# Fitting a nanobody to an acidic site on a RelE/ParE family toxin

A surface that mixes acidic and hydrophobic side chains makes competing demands on a binder. Its nonpolar groups gain from being covered, while its carboxylates resist losing water unless they receive polar partners in return. Our target, a type II toxin-antitoxin system RelE/ParE family toxin from Parabacteroides, poses this problem. All structures and binding effects described here are inferred by computation, not observed in experiments.

Target sequence: MTYTVIWLEKAKTAFEQQKNWYLNTMGRHAAKKFTDAILKDADRLAKSPHLGQIEPILEDLPERYRSLVCGKHFKLVYFIEETTIYIVAIRDCRQSPGKLREII

Starting nanobody (VHH) sequence: QVKLQESGGGLVQPGESLTLSCAVSVRHFFLWTLGWYRQAPGKQREMVASIDKGGKTTYLDSVKGRFTVSRDNTKNTVKLQMNSLKPEDTAIYYCNAKRLTPKPELDYWGQGTQVTVSS

The two are predicted to dock like this:
């Protein structure tokens, strides 16, 4: 069974901002490489929704958020509702865990 | 902190209209089922109108055609337009928000707003 993947607005915005950062800093090839890697891992979630680990800093929340590490330094933060995956954030794994709670 | 706050109640004459509004402070509002319930003195609380995450509405038979429930996922509000009000519509009206998935199910209520239709 293949789940529907929906990017919530804050996650879309963060993804576009990160794509633009690569484009402006490292050029078109780097931006495409980043984009393709993220979209490939989002497609993997559609087929394997529980692939990401339960996100420990958000365990007290009822959504049961998960994270999938993607690309070299990023993670997709998401939750599952019925047969839909909602991507709520894309984050650099090196950033403070406390900030994650602010952006979801 | 979950917070539901109703507004728009008051005293009106039969045949008049009121609009109730409820501001709903919940995470991912678009996934919640919103509703309006009412309770008259000495009676059980009853569902008046409900709107699910897909926008499907359900109404108490006695208010069909007179009341309309709507939601604004941008402002996180649910509204009840009440037209052709009758004395039997007099009650405290409660905003309700339910999240049926994921488990456990969540169910929150506002404090209520009084609607009085004079006889």
């Amino acid at each position: 069974m293949t789940y529907t993947v929906i990017w919530l607005e804050k996650a879309k915005t963060a993804f576009e901002q990160q794509k633009n950062w690569y484009l402006n800093t490292m050029g078109r090839h780097a931006a495409k490489k980043f984009t393709d890697a993220i979209l490939k891992d989002a497609d993997r979630l559609a087929k394997s929704p529980h692939l990401g680990q339960i996100e420990p800093i958000l365990e007290d929340l009822p959504e049961r958020y998960r994270s999938l590490v993607c690309g070299k330094h990023f993670k997709l933060v998401y939750f599952i509702e019925e047969t839909t995956i909602y991507i709520v954030a894309i984050r650099d794994c090196r950033q403070s865990p406390g900030k994650l709670r602010e952006i979801i | 902190q979950v917070k539901l706050q109703e507004s728009g109640g008051g005293l009106v004459q039969p045949g008049e209209s009121l609009t109730l509004s409820c501001a709903v402070s919940v995470r991912h509002f678009f996934l919640w089922t919103l509703g309006w319930y009412r309770q008259a003195p000495g009676k059980q609380r009853e569902m008046v109108a409900s709107i699910d995450k897909g926008g499907k509405t359900t109404y108490l038979d006695s208010v069909k055609g007179r009341f309309t429930v709507s939601r604004d996922n941008t402002k996180n509000t649910v509204k009840l337009q009440m037209n052709s009000l009758k004395p039997e519509d007099t009650a405290i009206y409660y905003c309700n928000a339910k999240r049926l998935t994921p488990k456990p199910e969540l169910d929150y209520w506002g404090q209520g707003t009084q609607v009085t239709v004079s006889s």

Residues are numbered sequentially along each chain, without an antibody numbering scheme. The target's Phe79, Tyr86 and Val88 lie on strands and form a hydrophobic patch with Leu8. Nearby are its Glu81 and Glu82 and an acidic loop running from Leu58 to Tyr65. Each trial edits the binder and is compared with the working design, meaning the best design so far.

## CDR1 and CDR3 around the target's strands

Trial 1 is His28Gln/Thr101Glu. In CDR1, His28 rests against the target's Glu63 and Phe79 and hydrogen-bonds to its Tyr65, while Thr101 in CDR3 hydrogen-bonds to the target's Glu81. With both edits present, the binder's hold is predicted to loosen. The complex cannot be modelled reliably, so new contacts are unknown. Losing a ring and adding an acid near target Glu81 are both plausible costs, which this trial cannot separate.

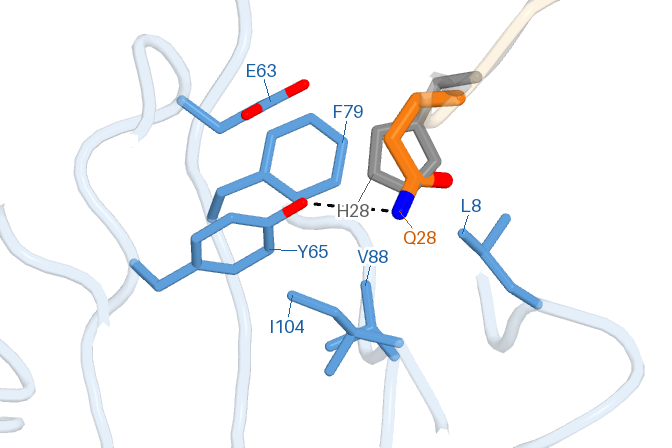
His28Gln, with the old side chain in gray, the new one in orange, and target Leu8, Glu63, Tyr65, Phe79, Val88 and Ile104 in blue. The close-ups each come from a single predicted structure, whose polar contacts are dashed; the discussion ignores those that don't recur across predictions.

Trial 2, Leu31Lys, replaces a CDR1 leucine that lies against the target's Phe79 and Tyr86. The predicted change in binding is a decrease. No dependable placement emerges for the lysine. Burying its charge against these rings probably costs more than the nearby acids can repay.

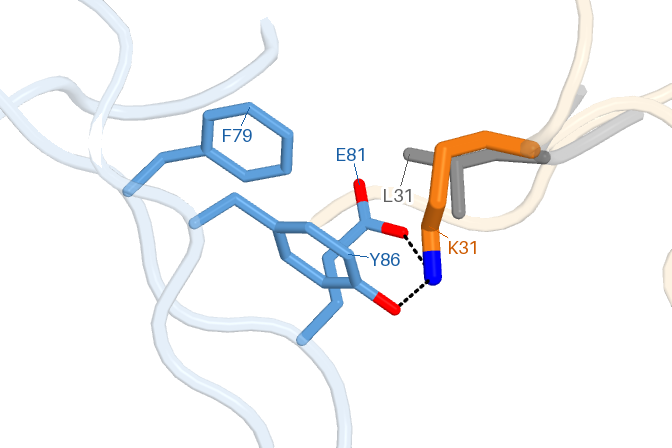
Leu31Lys beside target Phe79, Glu81 and Tyr86.

Trial 3, Leu31Tyr/Arg99Asn, changes the same leucine along with a CDR3 arginine that forms salt bridges to the target's Glu63 and Glu81. When the pair enters the working design, predicted binding declines, and the binder's position becomes uncertain. Tyrosine may crowd the patch, and short, neutral asparagine cannot replace the salt bridges. Either could be responsible, and the starting sequence remains the working design.

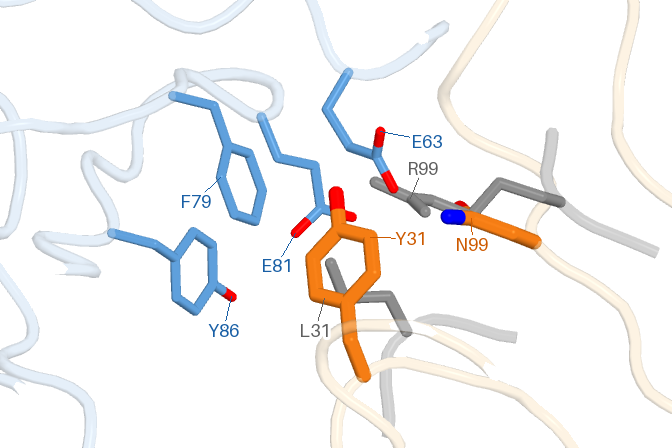
Leu31Tyr/Arg99Asn with target Glu63, Phe79, Glu81 and Tyr86.

## CDR3 and the acidic loop

Trial 4, Pro104Ala, changes a CDR3 residue with no lasting contact to the target. The edit is predicted to help binding and is carried forward. Alanine makes no lasting contact either, but its neighbours do. The binder's Thr101 now meets the target's Pro62 and hydrogen-bonds to its backbone, and the binder's Pro102 settles against target Arg64. Meanwhile, the binder's Arg27 loses its salt bridge to target Glu63. Proline restricts backbone geometry, so removing it may let CDR3 follow the target's loop more closely.

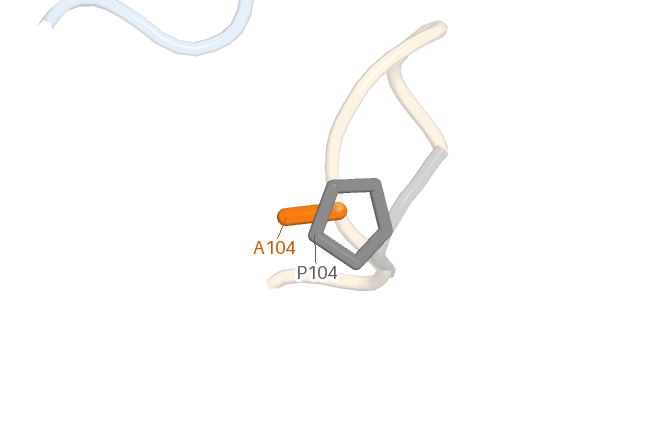
Pro104Ala, with no target residue near enough to draw.

Trial 5 is Pro102Asp/Lys103Asp. Pro102 lies against the target's Glu63 and Arg64. Lys103 hydrogen-bonds to the target backbone at Glu59 and Leu61, shares a main-chain hydrogen bond with target Pro62, and leans on that proline and Arg64. Binding after these edits is predicted to be greatly reduced, and no trustworthy structure results. The likely reason is repulsion between the new carboxylates and the acidic loop, compounded by the loss of lysine as a hydrogen-bond donor.

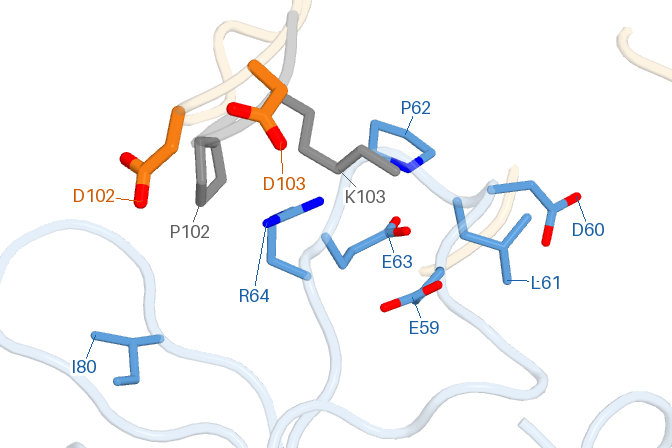
Pro102Asp/Lys103Asp beside target Glu59 through Arg64 and Ile80.

Trial 6, Lys103Trp, changes only the lysine that bonds to the loop's backbone. With tryptophan there, the binder's hold is expected to loosen. Its contacts are unresolved, but a rigid indole probably cannot imitate a flexible chain whose charged tip reaches backbone carbonyls.

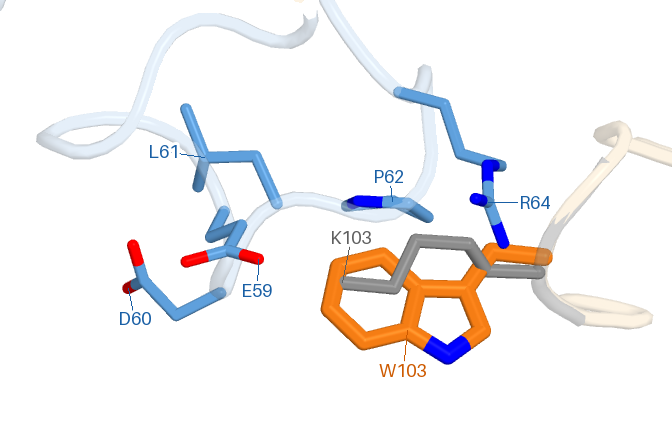
Lys103Trp with target Glu59, Asp60, Leu61, Pro62 and Arg64.

## The CDR1 rings and the hydrophobic patch

Trial 7, Phe30Tyr, adds a hydroxyl to a CDR1 ring that sits against the target's Leu8 and Tyr86. The computed effect on binding is a decrease. The new ring cannot be placed with confidence, though one possibility is that its hydroxyl loses water without finding a partner.

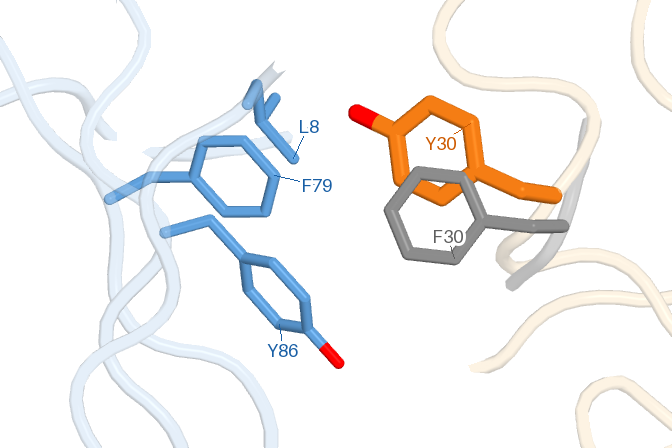
Phe30Tyr near target Leu8, Phe79 and Tyr86.

Trial 8, His28Phe, returns to the histidine that touches the target's Glu63 and Phe79 and hydrogen-bonds to its Tyr65. When phenylalanine is introduced, predicted binding improves, and the edit joins Pro104Ala in the working design. Phe28 gives up the hydrogen bond but keeps the other contacts and also reaches the target's Leu8 and Val88.

Elsewhere, the binder's Arg27 gains a hydrogen bond to target Tyr65. Its Lys103 gains a salt bridge to target Glu59 while losing the main-chain bond to Pro62, and its Pro102 eases away from target Glu63 and Arg64. Fuller coverage of the hydrophobic patch probably explains the gain, a reading consistent with the poorer result of the pair containing Gln28.

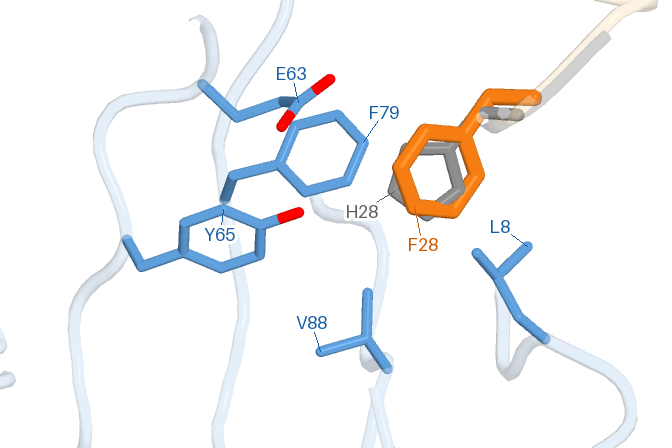
His28Phe among target Leu8, Glu63, Tyr65, Phe79 and Val88.

## The rim and centre of the interface

Trial 9, Lys56Ser, changes a CDR2 residue that has no persistent target partner. Predicted binding afterwards is essentially unchanged, and the edit is not kept. Serine finds no partner either, which suggests that a positive charge contributes little when it sits away from the target's acids.

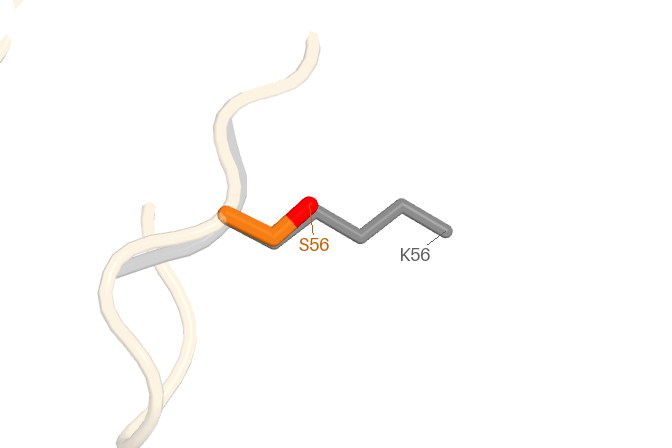
Lys56Ser, with no target residue within drawing range.

Trial 10 is Leu100Tyr/Lys103Trp, both in CDR3. Leu100 only grazes the target's Glu81. Lys103 bonds to the target backbone at Glu59 and Leu61, pairs with the charge of Glu59, and lies along Pro62 to Arg64. The change is predicted to hurt binding. Tyr100 makes no stable contact, and Trp103 retains only the contact with target Arg64 while adding a hydrogen bond to the Pro62 backbone. The binder's Thr101 loses its hold on that proline, although its Phe28 gains contact with target Tyr65. Given trial 6, losing the lysine is the likelier cause.

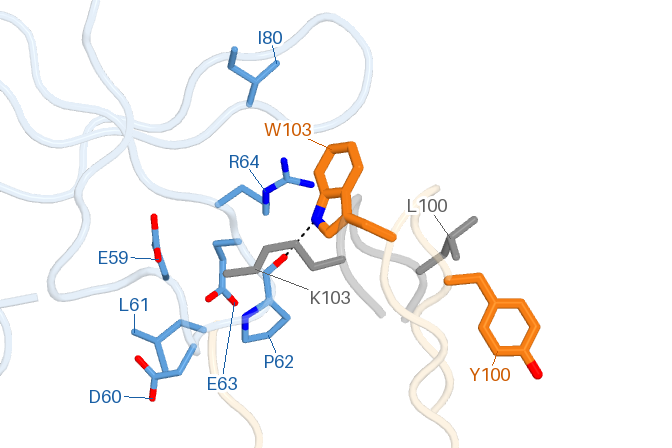
Leu100Tyr/Lys103Trp with target Glu59 through Arg64 and Ile80.

Trial 11 repeats Phe30Tyr, now with Phe28 nearby and Phe30 still against the target's Leu8 and Tyr86. With this edit present, the binder's hold is predicted to loosen sharply. Tyr30 stays on target Leu8 but loses Tyr86, suggesting that the hydroxyl displaces the ring from its seat.

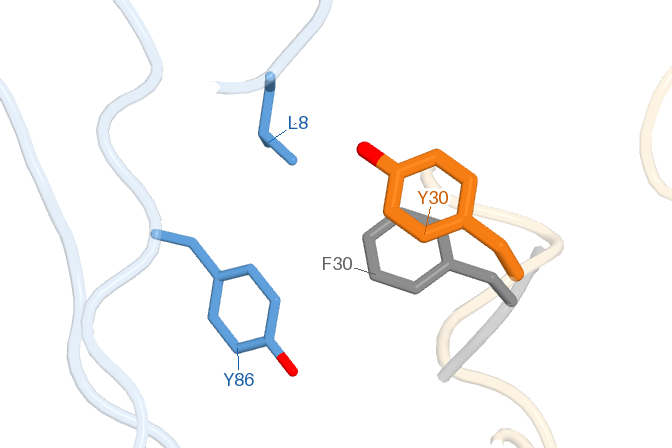
Phe30Tyr beside target Leu8 and Tyr86.

Trial 12, Phe30Tyr/Leu106Tyr, combines that edit with one at a CDR3 leucine resting on the target's Pro62. The predicted change in binding is a large decrease, with no reliable arrangement of the complex. Since Phe30Tyr alone is already very costly, we learn little about Tyr106.

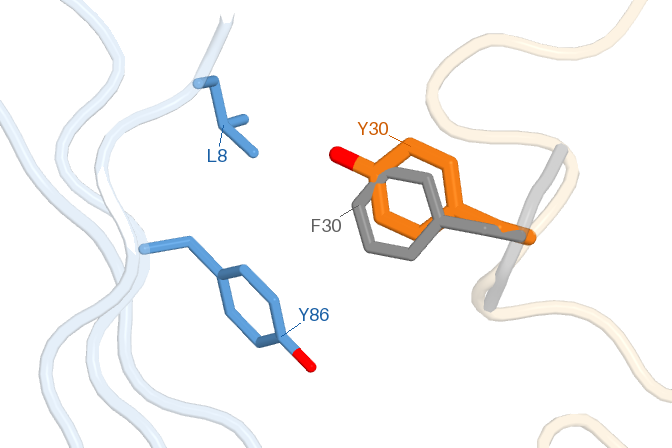
The Phe30Tyr edit of this pair, with target Leu8 and Tyr86.

## CDR2 and the contacts flanking the patch

Trial 13 is Gly54Glu/Leu100Thr. Gly54 in CDR2 has no regular target contact, and Leu100 brushes the target's Glu81. When the pair is introduced, computed binding improves, and both edits are kept. Thr100 still only brushes that residue, while Glu54 sits near the like charge of target Glu82, which would normally be unfavorable. The contacts do not explain this gain, and neither edit can be credited alone.

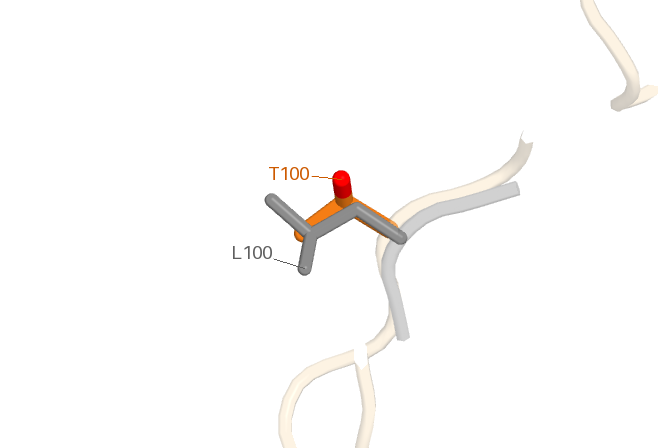
The Leu100Thr edit of this pair, with no target residue close enough to show.

Trial 14, Lys53Asn, replaces a CDR2 lysine that forms a salt bridge with the target's Glu82. The edit is predicted to hurt binding. Asparagine makes no sustained contact, so the lost charge pair is the probable cause. Compare the binder's Lys56, which has no partner and whose replacement makes little difference.

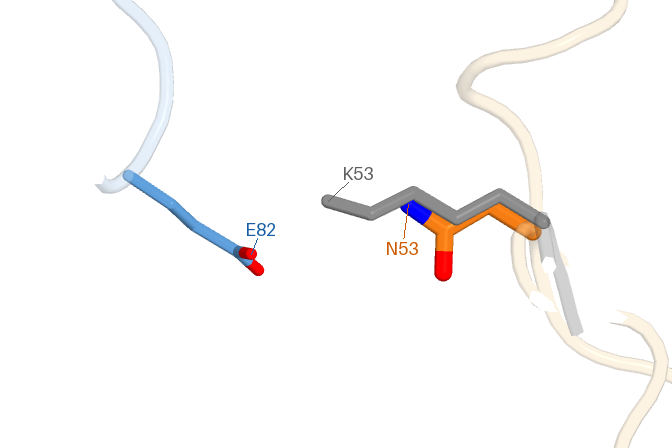
Lys53Asn near target Glu82.

Trial 15, Leu106Val, shortens the side chain that rests on the target's Pro62. Modelled binding after the edit is reduced. Valine no longer keeps in touch with the target, so this position appears to need reach as well as hydrophobicity.

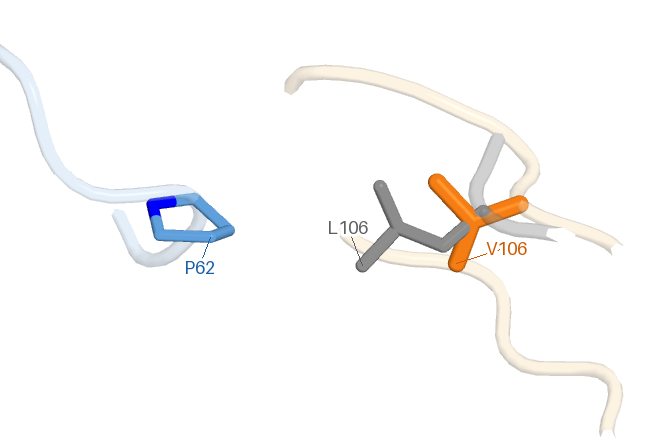
Leu106Val near target Pro62.

Trial 16 is Trp32Tyr/Pro102Ala. Trp32 in CDR1 has no consistent target contact, and Pro102 now only skims the target's Arg64 and Ile80. With both edits present, the binder's hold is predicted to tighten, and they enter the working design. The new residues engage the target no more than the old ones. However, the binder's Lys103 now lies against target Glu63 in place of a hydrogen bond to that residue's backbone, and the binder's Glu54 is no longer close to target Glu82. A small adjustment of the loops may be responsible, arising from either edit or both.

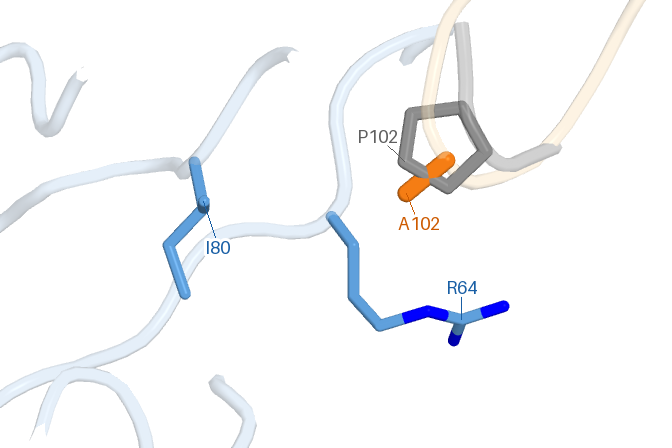
The Pro102Ala edit of this pair, with target Arg64 and Ile80.

Trial 17, Thr101His, replaces the threonine that touches the target's Pro62 and hydrogen-bonds to its backbone. The computed effect on binding is a large decrease, and the binder has no well-defined position. Histidine is probably too bulky to preserve the close approach that threonine's hydroxyl allows.

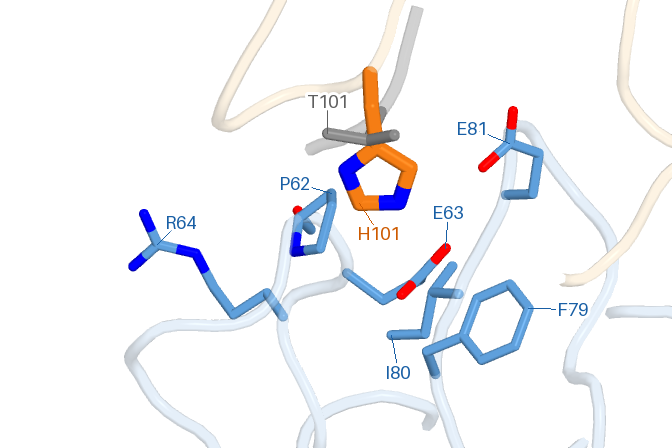
Thr101His among target Pro62, Glu63, Arg64, Phe79, Ile80 and Glu81.

## The interface as a whole

The best design is the one from trial 16, carrying His28Phe/Trp32Tyr/Gly54Glu/Leu100Thr/Pro102Ala/Pro104Ala. It is predicted to bind far better than the starting nanobody, and its interface is modelled with confidence.

Final sequence: QVKLQESGGGLVQPGESLTLSCAVSVRFFFLYTLGWYRQAPGKQREMVASIDKEGKTTYLDSVKGRFTVSRDNTKNTVKLQMNSLKPEDTAIYYCNAKRTTAKAELDYWGQGTQVTVSS

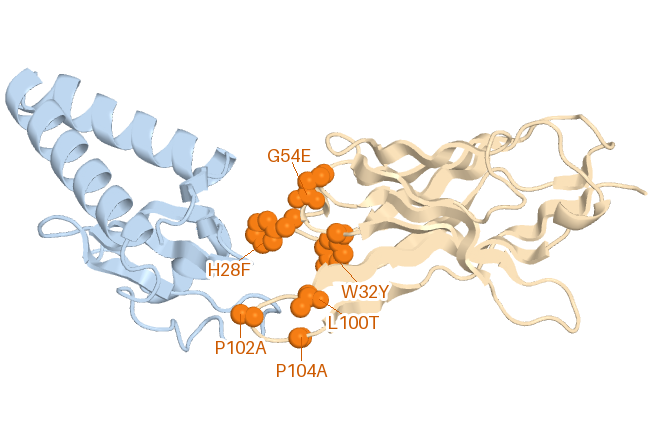
The final complex, with the target in pale blue, the binder in pale orange, and side chains that differ from the start as orange spheres.

On the target's hydrophobic patch of Leu8, Phe79, Tyr86 and Val88, the predictions favor nonpolar CDR1 side chains: phenylalanine at 28 and 30, and leucine at 31. They disfavor lysine at 31 and even an added hydroxyl at 30. Alongside these, the binder's Arg27 ends up against the target's Ile104 and hydrogen-bonded to its backbone.

Around the patch, they favor positive charges with specific partners. The binder's Lys53 pairs with target Glu82, its Arg99 with target Glu63 and Glu81, and its Lys103 with target Glu59 and the adjacent backbone, although Arg99 is never tested alone. At the target's Pro62, they favor a small hydrogen-bonding residue at binder position 101 and a side chain with leucine's reach at 106. Alanine is preferred to proline at binder position 104, apparently through its effect on loop shape.

In CDR3, the predictions argue against bulky rings at 101 or 103, a shorter side chain at 106, and paired acids at 102 and 103 facing the target's acidic loop.